Reshaping a nanobody against a bacterial ferredoxin

The target is a bacterial ferredoxin, and the binder is a 122-residue nanobody. All the structures and binding effects here come from computer prediction rather than experiment.

Target sequence: MVGIYLSGTGNTKHCVEKLVSMLEDTAKIVPLENTQITNILEQQDVIILGYPTQFSNAPFMVRDFIKRNAQLWRGKKVFCLNTMGLFSGDGTGCSARLLKKYGAEILGGMQIKMPDSVCDSKLLKKDIKQNRQIVKSADKRIEQAAEQIKRGKYPKEGLSFIAHIKGLFGQRLWFYRKTIGYTDKLKISDACIGCGVCSKVCPMKNIEMNKNRAVPRERCTMCYRCISLCPQKAITLLGEKVQEQCRFEKYE

Starting nanobody: EVQLQASGGGFVQPGGSLRLSCAASGSLSLLLRVGWFRQAPGKEREFVSAITWGRRERSYYADSVKGRFTISRDNSKNTVYLQMNSLRAEDTATYYCAPDFFSKKRYESDYWGQGTQVTVSS

The two are predicted to dock like this:
């Protein structure tokens, strides 16, 4: 088996790593942006696919990955692991429906609450102690799910039509008036020192270095990786300033 | 939940052969990995062999049985087999089939079910 993940602030990477290690301790996890990802996918029959919720949906990068490999999903077994701040809605279901269209067998899915990843908003922020408790609760849920999966019993969270409807209402109410295309809304302030960290880590290659300054393109997948790692806190997407650089390693 | 039952044990002379069967109550394809384990009297239960239940089949063996034992599966019969050749006295044990993953339930007697006895004696 292989764990394939998109992770911005480390939450999803942790959850996928924990689940995969409990199911098959020699199995690898790989980031979705790995240059050999198509070859890795082709060679594996069981996929743990992990990603964060974005507006009650899977990230564009995840949906594109599924679509451009349409010919490789037939006969594969897939378990979807979705991370969320409040609830996932259709975050698991939308990927599962797309994978099934291409001939994958959907084993099941999980929707795991993790610390908030939106670094430039005060909404859903919690103190360090609360976030550590969220991680402990998530770890316990993953352990329980792994024990069930070992016996051939799979969690099936967020795969129902009702979860699809809840996702539309919940996420749309929170971001409804701001949901018009965030692929070109990444901002880099004058605090940028040209260190190149953001360009190096971006899974979409959305950031170019030009004259020792980072310049965003129009391919942002809203993962918050660059925002959470910028040493000058110079990068924003939804808000005007960085409130907290949300990073999983702070909460472990 | 998929339940597994081992069968096909018996008495055999040293150098003889025996084939064990592991039947499932549900689809074996829901288990990611199925293993054979054995326990001799007064010893701890040990790993023997395992097989993956995917499109690409992978087999694993303990060093003590490599080259003598062959694990296989039949998807149409929903069964896993252990072909044991060149049997030795030290292969005498109760053999169990179970999901090949660590589980806290491995300490419960019901997890393993009833095994099948293999006795190698002249």
């Amino acid at each position: 088996m292989v764990g394939i993940y998109l992770s911005g602030t480390g939450n999803t990477k942790h959850c996928v790593e924990k689940l995969v290690s409990m199911l098959e301790d020699t199995a690898k996890i790989v980031p979705l942006e790995n240059t050999q990802i198509t070859n890795i996918l082709e060679q594996q029959d069981v996929i743990i696919l992990g990603y964060p919720t974005q507006f009650s949906n899977a990230p564009f990068m995840v949906r594109d990955f599924i679509k451009r490999n349409a010919q490789l999903w037939r006969g594969k077994k897939v378990f979807c692991l979705n991370t969320m701040g409040l609830f996932s809605g259709d975050g698991t279901g939308c990927s599962a429906r797309l994978l099934k269209k291409y001939g994958a067998e959907i084993l099941g899915g999980m929707q795991i609450k993790m610390p908030d990843s939106v670094c430039d908003s005060k909404l859903l922020k919690k103190d360090i102690k609360q976030n550590r408790q969220i991680v402990k609760s998530a770890d316990k849920r993953i352990e329980q799910a792994a024990e069930q999966i070992k016996r051939g019993k799979y969690p099936k969270e967020g795969l129902s039509f009702i979860a699809h409807i809840k996702g539309l209402f919940g996420q749309r109410l929170w971001f409804y008036r701001k949901t018009i295309g965030y692929t070109d809304k990444l901002k880099i302030s004058d605090a940028c020192i040209g260190c190149g960290v953001c360009s190096k880590v971006c899974p979409m290659k959305n950031i170019e270095m030009n004259k020792n300054r980072a310049v965003p393109r129009e391919r942002c997948t809203m993962c918050y990786r660059c925002i959470s790692l910028c040493p000058q806190k110079a990068i924003t997407l939804l808000g005007e300033k960085v409130q907290e650089q949300c990073r999983f390693e702070k909460y472990e | 939940e998929v339940q597994l039952q081992a069968s096909g044990g018996g008495f055999v002379q040293p150098g003889g052969s025996l084939r064990l069967s592991c039947a499932a109550s549900g689809s074996l394809s829901l288990l990611l990995r199925v293993g054979w384990f054995r326990q001799a009297p007064g010893k701890e239960r040990e790993f023997v062999s395992a097989i993956t239940w995917g499109r690409r089949e992978r087999s694993y063996y303990a060093d003590s049985v490599k080259g003598r034992f062959t694990i296989s599966r039949d998807n149409s019969k929903n069964t896993v087999y252990l072909q044991m050749n060149s049997l030795r006295a030290e292969d005498t044990a109760t053999y169990y089939c179970a999901p090949d993953f660590f589980s806290k339930k491995r300490y419960e007697s019901d997890y393993w079910g009833q095994g099948t006895q293999v006795t190698v004696s002249s």

Residues are numbered sequentially along each chain, without an antibody scheme. The nanobody's N-terminus and CDR1 sit against the target's Arg151, at the end of a helix, the loop that follows, and the strand residues Val46 and Lys77. CDR2 brings arginines to the target's acidic Asp45, while CDR3 lies against its helical Leu23, Glu147 and Lys150. Each mutant is compared with the parent sequence, meaning the best design so far.

1. Does p.Leu31Tyr, in a CDR1 residue resting against the target's Arg151, weaken predicted binding? Yes, it does. The mutant finds no reliable pose, so its contacts are unknown. A broad, polar-tipped ring may fit poorly where leucine meets the arginine.

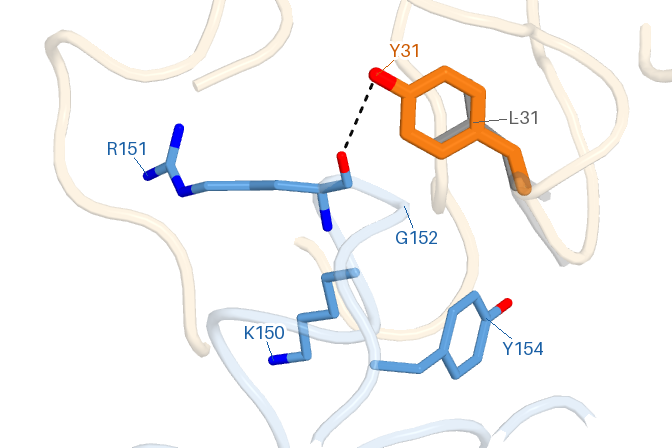
The p.Leu31Tyr substitution near Arg151 and Tyr154, with the old side chain gray, the new one orange and target residues blue. In every panel, a dashed line is a polar contact in that particular model; the discussion ignores those that don't recur across predictions.

2. How do p.Leu30Val, p.Phe101Gln and p.Ser103Lys alter the interaction? Leu30 nestles against the target's Gly152 and Tyr154, Phe101 covers its Leu23 and Lys150, and Ser103 hydrogen-bonds to its Glu147. The predicted interaction is diminished, and the pose is uncertain. Lost hydrophobic surface could be responsible, but the substitutions cannot be separated.

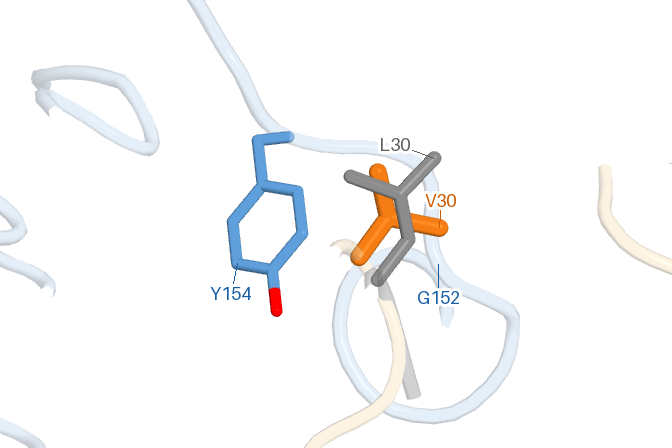
The p.Leu30Val substitution beside the target's Gly152 and Tyr154.

3. Does p.Leu30Ile, at that same contact with the target's Gly152 and Tyr154, improve modelled binding? No, predicted binding is worse, with no dependable placement. Isoleucine is just as large and greasy as leucine but branches nearer the backbone, suggesting that shape matters here.

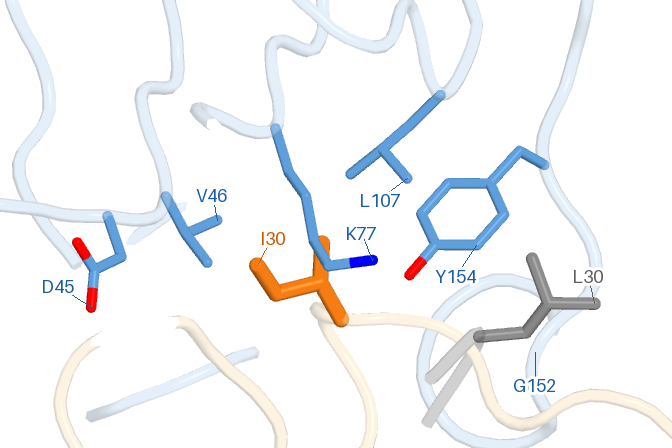
The p.Leu30Ile substitution, overlaid near the target's Gly152 and Tyr154.

4. Which is predicted to bind more strongly, the parent sequence or a mutant with p.Leu31Asp, p.Arg55Leu and p.Phe102Leu? Leu31 touches the target's Arg151, Arg55 forms a salt bridge with its Asp45, and Phe102's backbone hydrogen-bonds to its Lys150. The parent sequence is predicted to be stronger. The mutant's pose is unresolved, though leucine at 55 cannot keep the salt bridge, which is one possible cost.

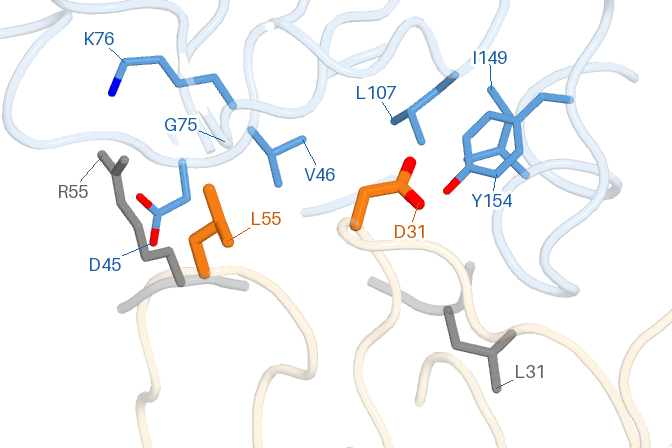
The p.Leu31Asp and p.Arg55Leu substitutions, overlaid near the target's Asp45, Lys76 and Tyr154.

5. Are p.Leu31Ile, p.Arg55Tyr and p.Phe101Leu expected to weaken binding? The old residues meet the target at Arg151, at Asp45 and Arg74, and at Leu23 and Lys150, respectively. Yes, computed binding falls, and no clear pose emerges. This mutant also gives up both Leu31 and the charge at 55, and either loss might matter.

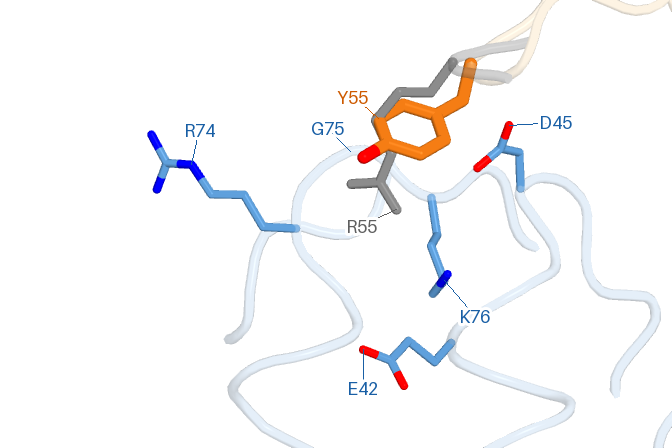
The p.Arg55Tyr substitution, overlaid near the target's Asp45, Arg74 and Lys76.

6. What do p.Leu30Asn, p.Phe101Thr and p.Phe102Asp do to the interaction? These positions contact the target's Gly152, Tyr154, Leu23 and Lys150. The modelled interaction weakens, leaving the placement in doubt. Swapping hydrophobic side chains for polar ones probably makes these positions costlier to bury away from water.

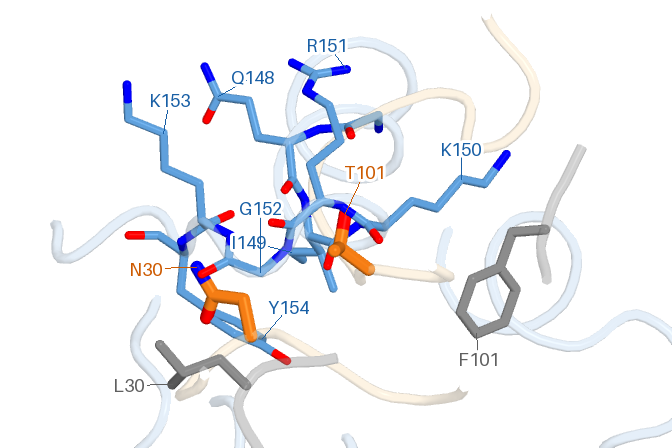
The p.Leu30Asn and p.Phe101Thr substitutions, overlaid near the target's Lys150, Gly152 and Tyr154.

7. Do p.Ser29Asp, p.Leu30Val and p.Pro99Ser improve computed binding? Ser29's backbone hydrogen-bonds to the target's Lys77, Leu30 sits by its Tyr154, and Pro99 leans on its Lys150. No, they make predicted binding worse, without a trustworthy pose. Any attraction between aspartate and Lys77 seems insufficient to offset a smaller residue at 30 or a looser CDR3.

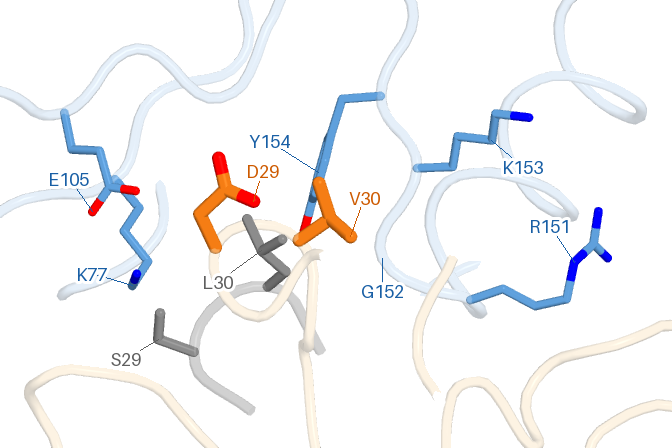
The p.Leu30Val and p.Ser29Asp substitutions, overlaid near the target's Lys77, Gly152 and Tyr154.

8. Which has the stronger modelled binding, the parent sequence or p.Glu108Asp, which shortens a CDR3 residue with no lasting target contact? The mutant is predicted to be stronger and becomes the parent sequence. Asp108 makes no stable contact either. Elsewhere, Phe102 settles against the target's Glu24 and loses its hydrogen bond to Lys150, while Ser103 leaves the target's Glu147 and Arg56 stops resting on its Gln43. CDR3 may be rearranging, but these contacts do not explain the gain.

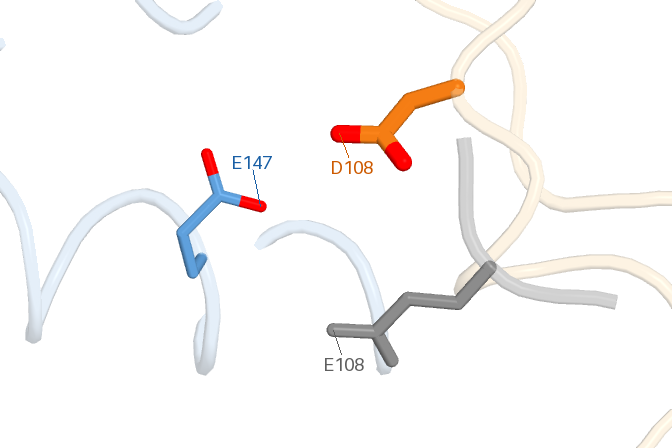
The p.Glu108Asp substitution, overlaid with the target's Glu147.

9. Are p.Ser29Trp, p.Phe101Gln and p.Tyr111His expected to weaken binding? Ser29 bonds to the target's Lys77, and Phe101 covers its Leu23 and Lys150. Tyr111 now hydrogen-bonds to the target's Glu147 and lies along its Lys150 and Arg151. Yes, predicted binding drops sharply, and the pose is unreliable. Crowding at 29 and reduced packing in CDR3 are both plausible causes.

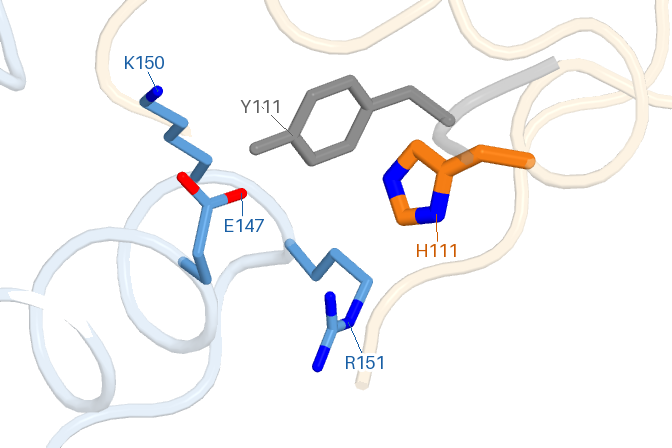
The p.Tyr111His substitution, overlaid near the target's Glu147, Lys150 and Arg151.

10. How does p.Ser103Gly change the interaction, with Ser103 now only grazing the target's Met22 and Asp25? The computed interaction is diminished, and no firm pose is found. So light a contact hardly explains this. Glycine may leave this version of CDR3 too flexible.

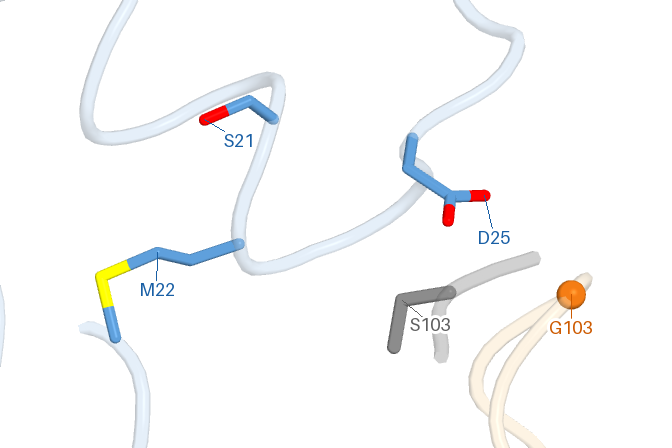
The p.Ser103Gly substitution near the target's Ser21, Met22 and Asp25.

11. Does p.Leu30His improve modelled binding where leucine meets the target's Gly152 and Tyr154? No, predicted binding is far worse, with no credible pose. A flat, polar ring apparently cannot stand in for leucine, consistent with a site that selects for both shape and hydrophobicity.

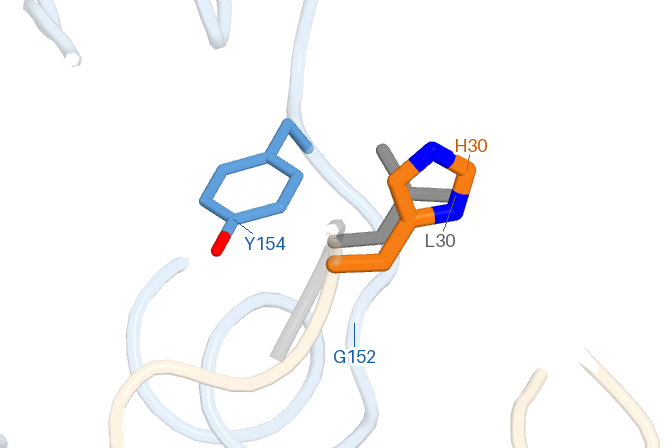
The p.Leu30His substitution beside the target's Gly152 and Tyr154.

12. Which is expected to hold the target better, the parent sequence or p.Leu32Pro, at CDR1's contact with the target's Val46? The parent sequence is, by a wide predicted margin. The mutant cannot be placed reliably. Proline has less hydrophobic reach and restricts the backbone, so it may disturb both the contact and the loop.

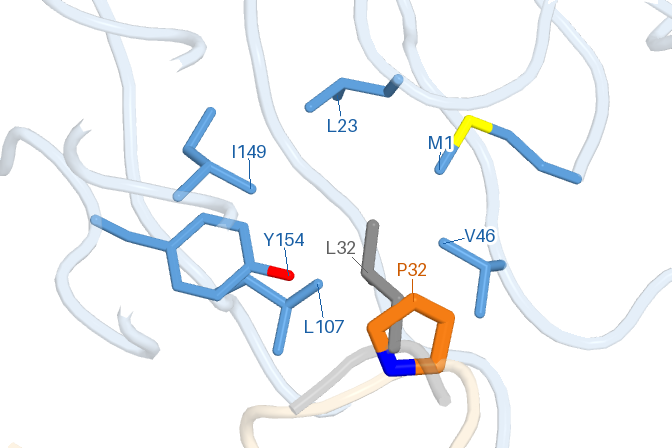
The p.Leu32Pro substitution near the target's Leu23, Val46 and Leu107.

13. Do p.Arg55Lys, p.Phe101Leu and p.Ser103Gly weaken computed binding? Arg55 now touches the target's Gly75 and hydrogen-bonds to its Arg74 backbone. Phe101 covers the target's Leu23 and Lys150, and Ser103 brushes its Met22 and Asp25. No, predicted binding strengthens greatly, and all three substitutions enter the parent sequence. Lys55's backbone bonds to the target's Asp45. Leu101 lies against the target's Lys150 and Arg151, with a backbone hydrogen bond to Lys150, while Gly103 has no persistent contact. Trp53 gains packing with the target's Asp45 and Val46, and Arg56 returns to its Gln43. Since p.Ser103Gly alone fared worse, the benefit presumably comes from the other substitutions or from the combination.

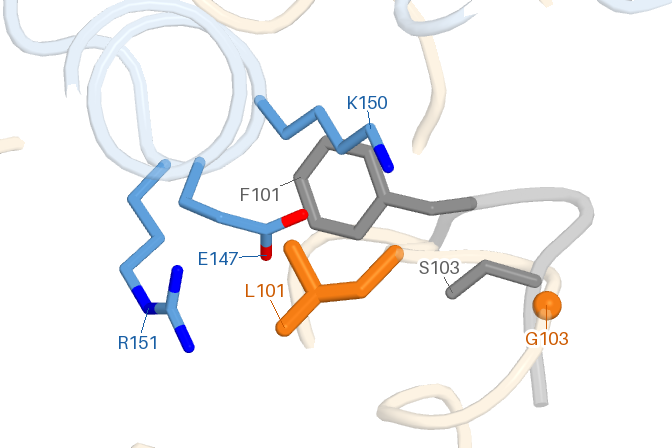
The p.Phe101Leu and p.Ser103Gly substitutions, overlaid near the target's Glu147, Lys150 and Arg151.

14. What effect do p.Gly54Leu, p.Lys55Arg and p.Leu101Asp have on the interaction? Gly54 skims the target's Asp45, Lys55's backbone bonds to it, and Leu101 rests on the target's Lys150 and Arg151. The predicted interaction is greatly diminished. Asp101 forms a salt bridge with Lys150 and Leu54 reaches the target's Val46, but Arg55 scarcely meets Asp45. Trp53 loses Asp45 and Val46, and Leu32 moves from Val46 to the target's Met1 and Leu23. Leu54 may be displacing its neighbors, and the new salt bridge does not rescue the mutant.

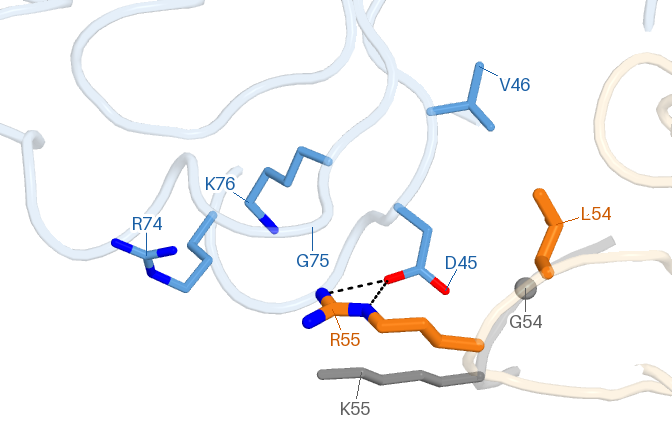
The p.Lys55Arg and p.Gly54Leu substitutions near the target's Asp45, Val46 and Arg74.

15. Are p.Ser29Asn, p.Lys105Arg and p.Tyr111Ser predicted to improve binding? Ser29 hydrogen-bonds to the target's Lys77, Lys105 lies against its Glu147, and Tyr111 against its Arg151. No, modelled binding is much worse, and the pose is indeterminate. Losing the ring beside Arg151 is a plausible cause, though it is not tested alone.

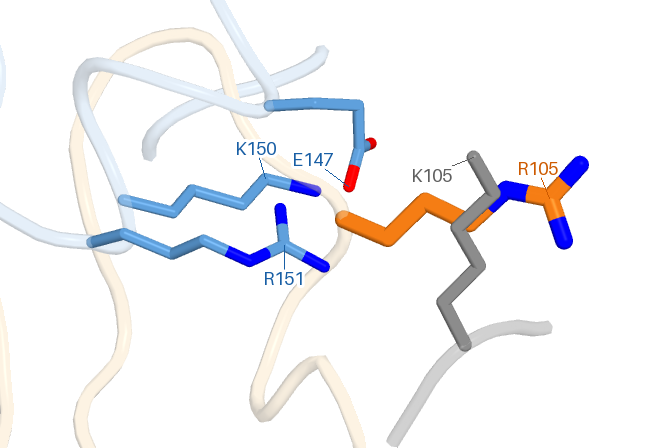
The p.Lys105Arg substitution, overlaid near the target's Glu147, Lys150 and Arg151.

16. Which is expected to bind more tightly, the parent sequence or a mutant with p.Leu32Tyr, p.Pro99Asp and p.Lys105Arg? The old residues touch the target's Val46, Arg151 and Glu147, respectively. The parent sequence is predicted to be far stronger, and the mutant has no convincing pose. Tyrosine, like proline, may fail to reproduce Leu32's fit, although the CDR3 substitutions could also contribute.

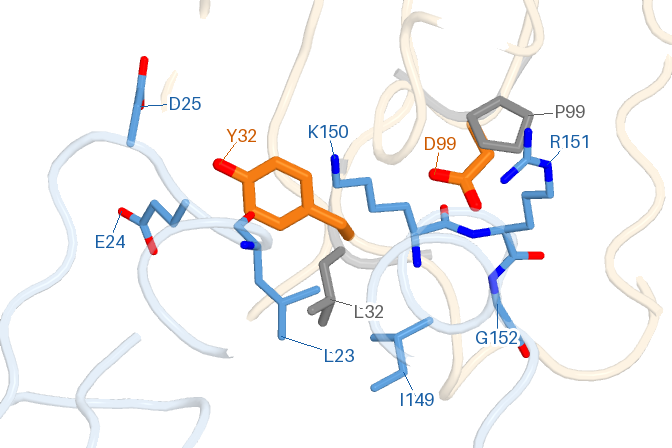
The p.Leu32Tyr and p.Pro99Asp substitutions, overlaid near the target's Leu23, Lys150 and Arg151.

17. Do p.Gly54Thr, p.Asp100Ala and p.Tyr107Glu weaken modelled binding? Gly54 lightly touches the target's Asp45, while Asp100 and Tyr107 have no regular target contact. No, predicted binding strengthens, and all three are kept. The pose shifts and Thr54 sits against Asp45, though Ala100 and Glu107 still make no sustained contact. Arg33 gains a salt bridge with the target's Glu24, Leu32 reaches its Lys77, and Lys55 bonds to its Arg74 backbone. Trp53 releases the target's Asp45, Val46 and Lys77. The gain may reflect this reseating, and no single substitution can be credited.

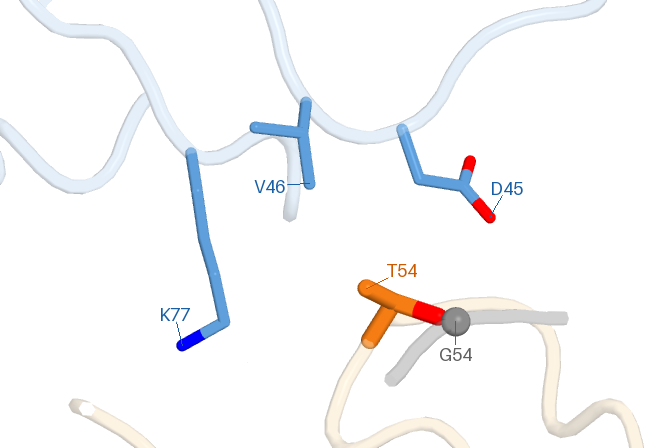
The p.Gly54Thr substitution near the target's Asp45, Val46 and Lys77.

This last mutant is the best design overall, with a confidently modelled interface and far stronger predicted binding than the start. It carries p.Gly54Thr, p.Arg55Lys, p.Asp100Ala, p.Phe101Leu, p.Ser103Gly, p.Tyr107Glu and p.Glu108Asp.

Final nanobody: EVQLQASGGGFVQPGGSLRLSCAASGSLSLLLRVGWFRQAPGKEREFVSAITWTKRERSYYADSVKGRFTISRDNSKNTVYLQMNSLRAEDTATYYCAPALFGKKREDSDYWGQGTQVTVSS

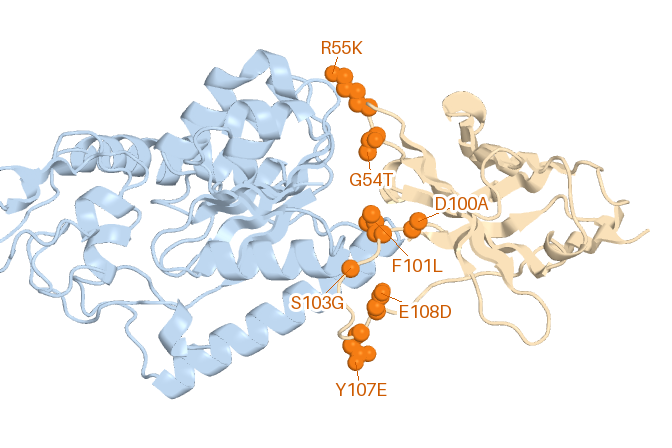
The final complex, with the target pale blue, the binder pale orange and side chains that differ from the start as orange spheres.

So what does this target want? The predictions favor keeping the CDR1 leucines: Leu30 against the target's Gly152 and Tyr154, Leu31 against its Arg151, and Leu32 against its Val46 and Lys77. The binder's Glu1, Val2 and Tyr111 also meet Arg151, contributing a salt bridge, a backbone hydrogen bond and an aromatic ring.

Around the target's Asp45, the favored design has a modest threonine at 54 and basic residues at 55 and 56, with Arg56 making the salt bridge. The binder's Arg33 likewise pairs with the target's Glu24. CDR3 works largely through its backbone, with residues 102 to 104 hydrogen-bonding to the backbone of the target's Ser21, Leu23 and Asp25, while Ser109's side chain reaches the target's Glu147.

The predictions discourage rings, proline or even isoleucine in place of the CDR1 leucines. With less certainty, since these come only in combinations, they also disfavor polar residues at 101, an uncharged residue at 55, and replacing Ser29 or Tyr111.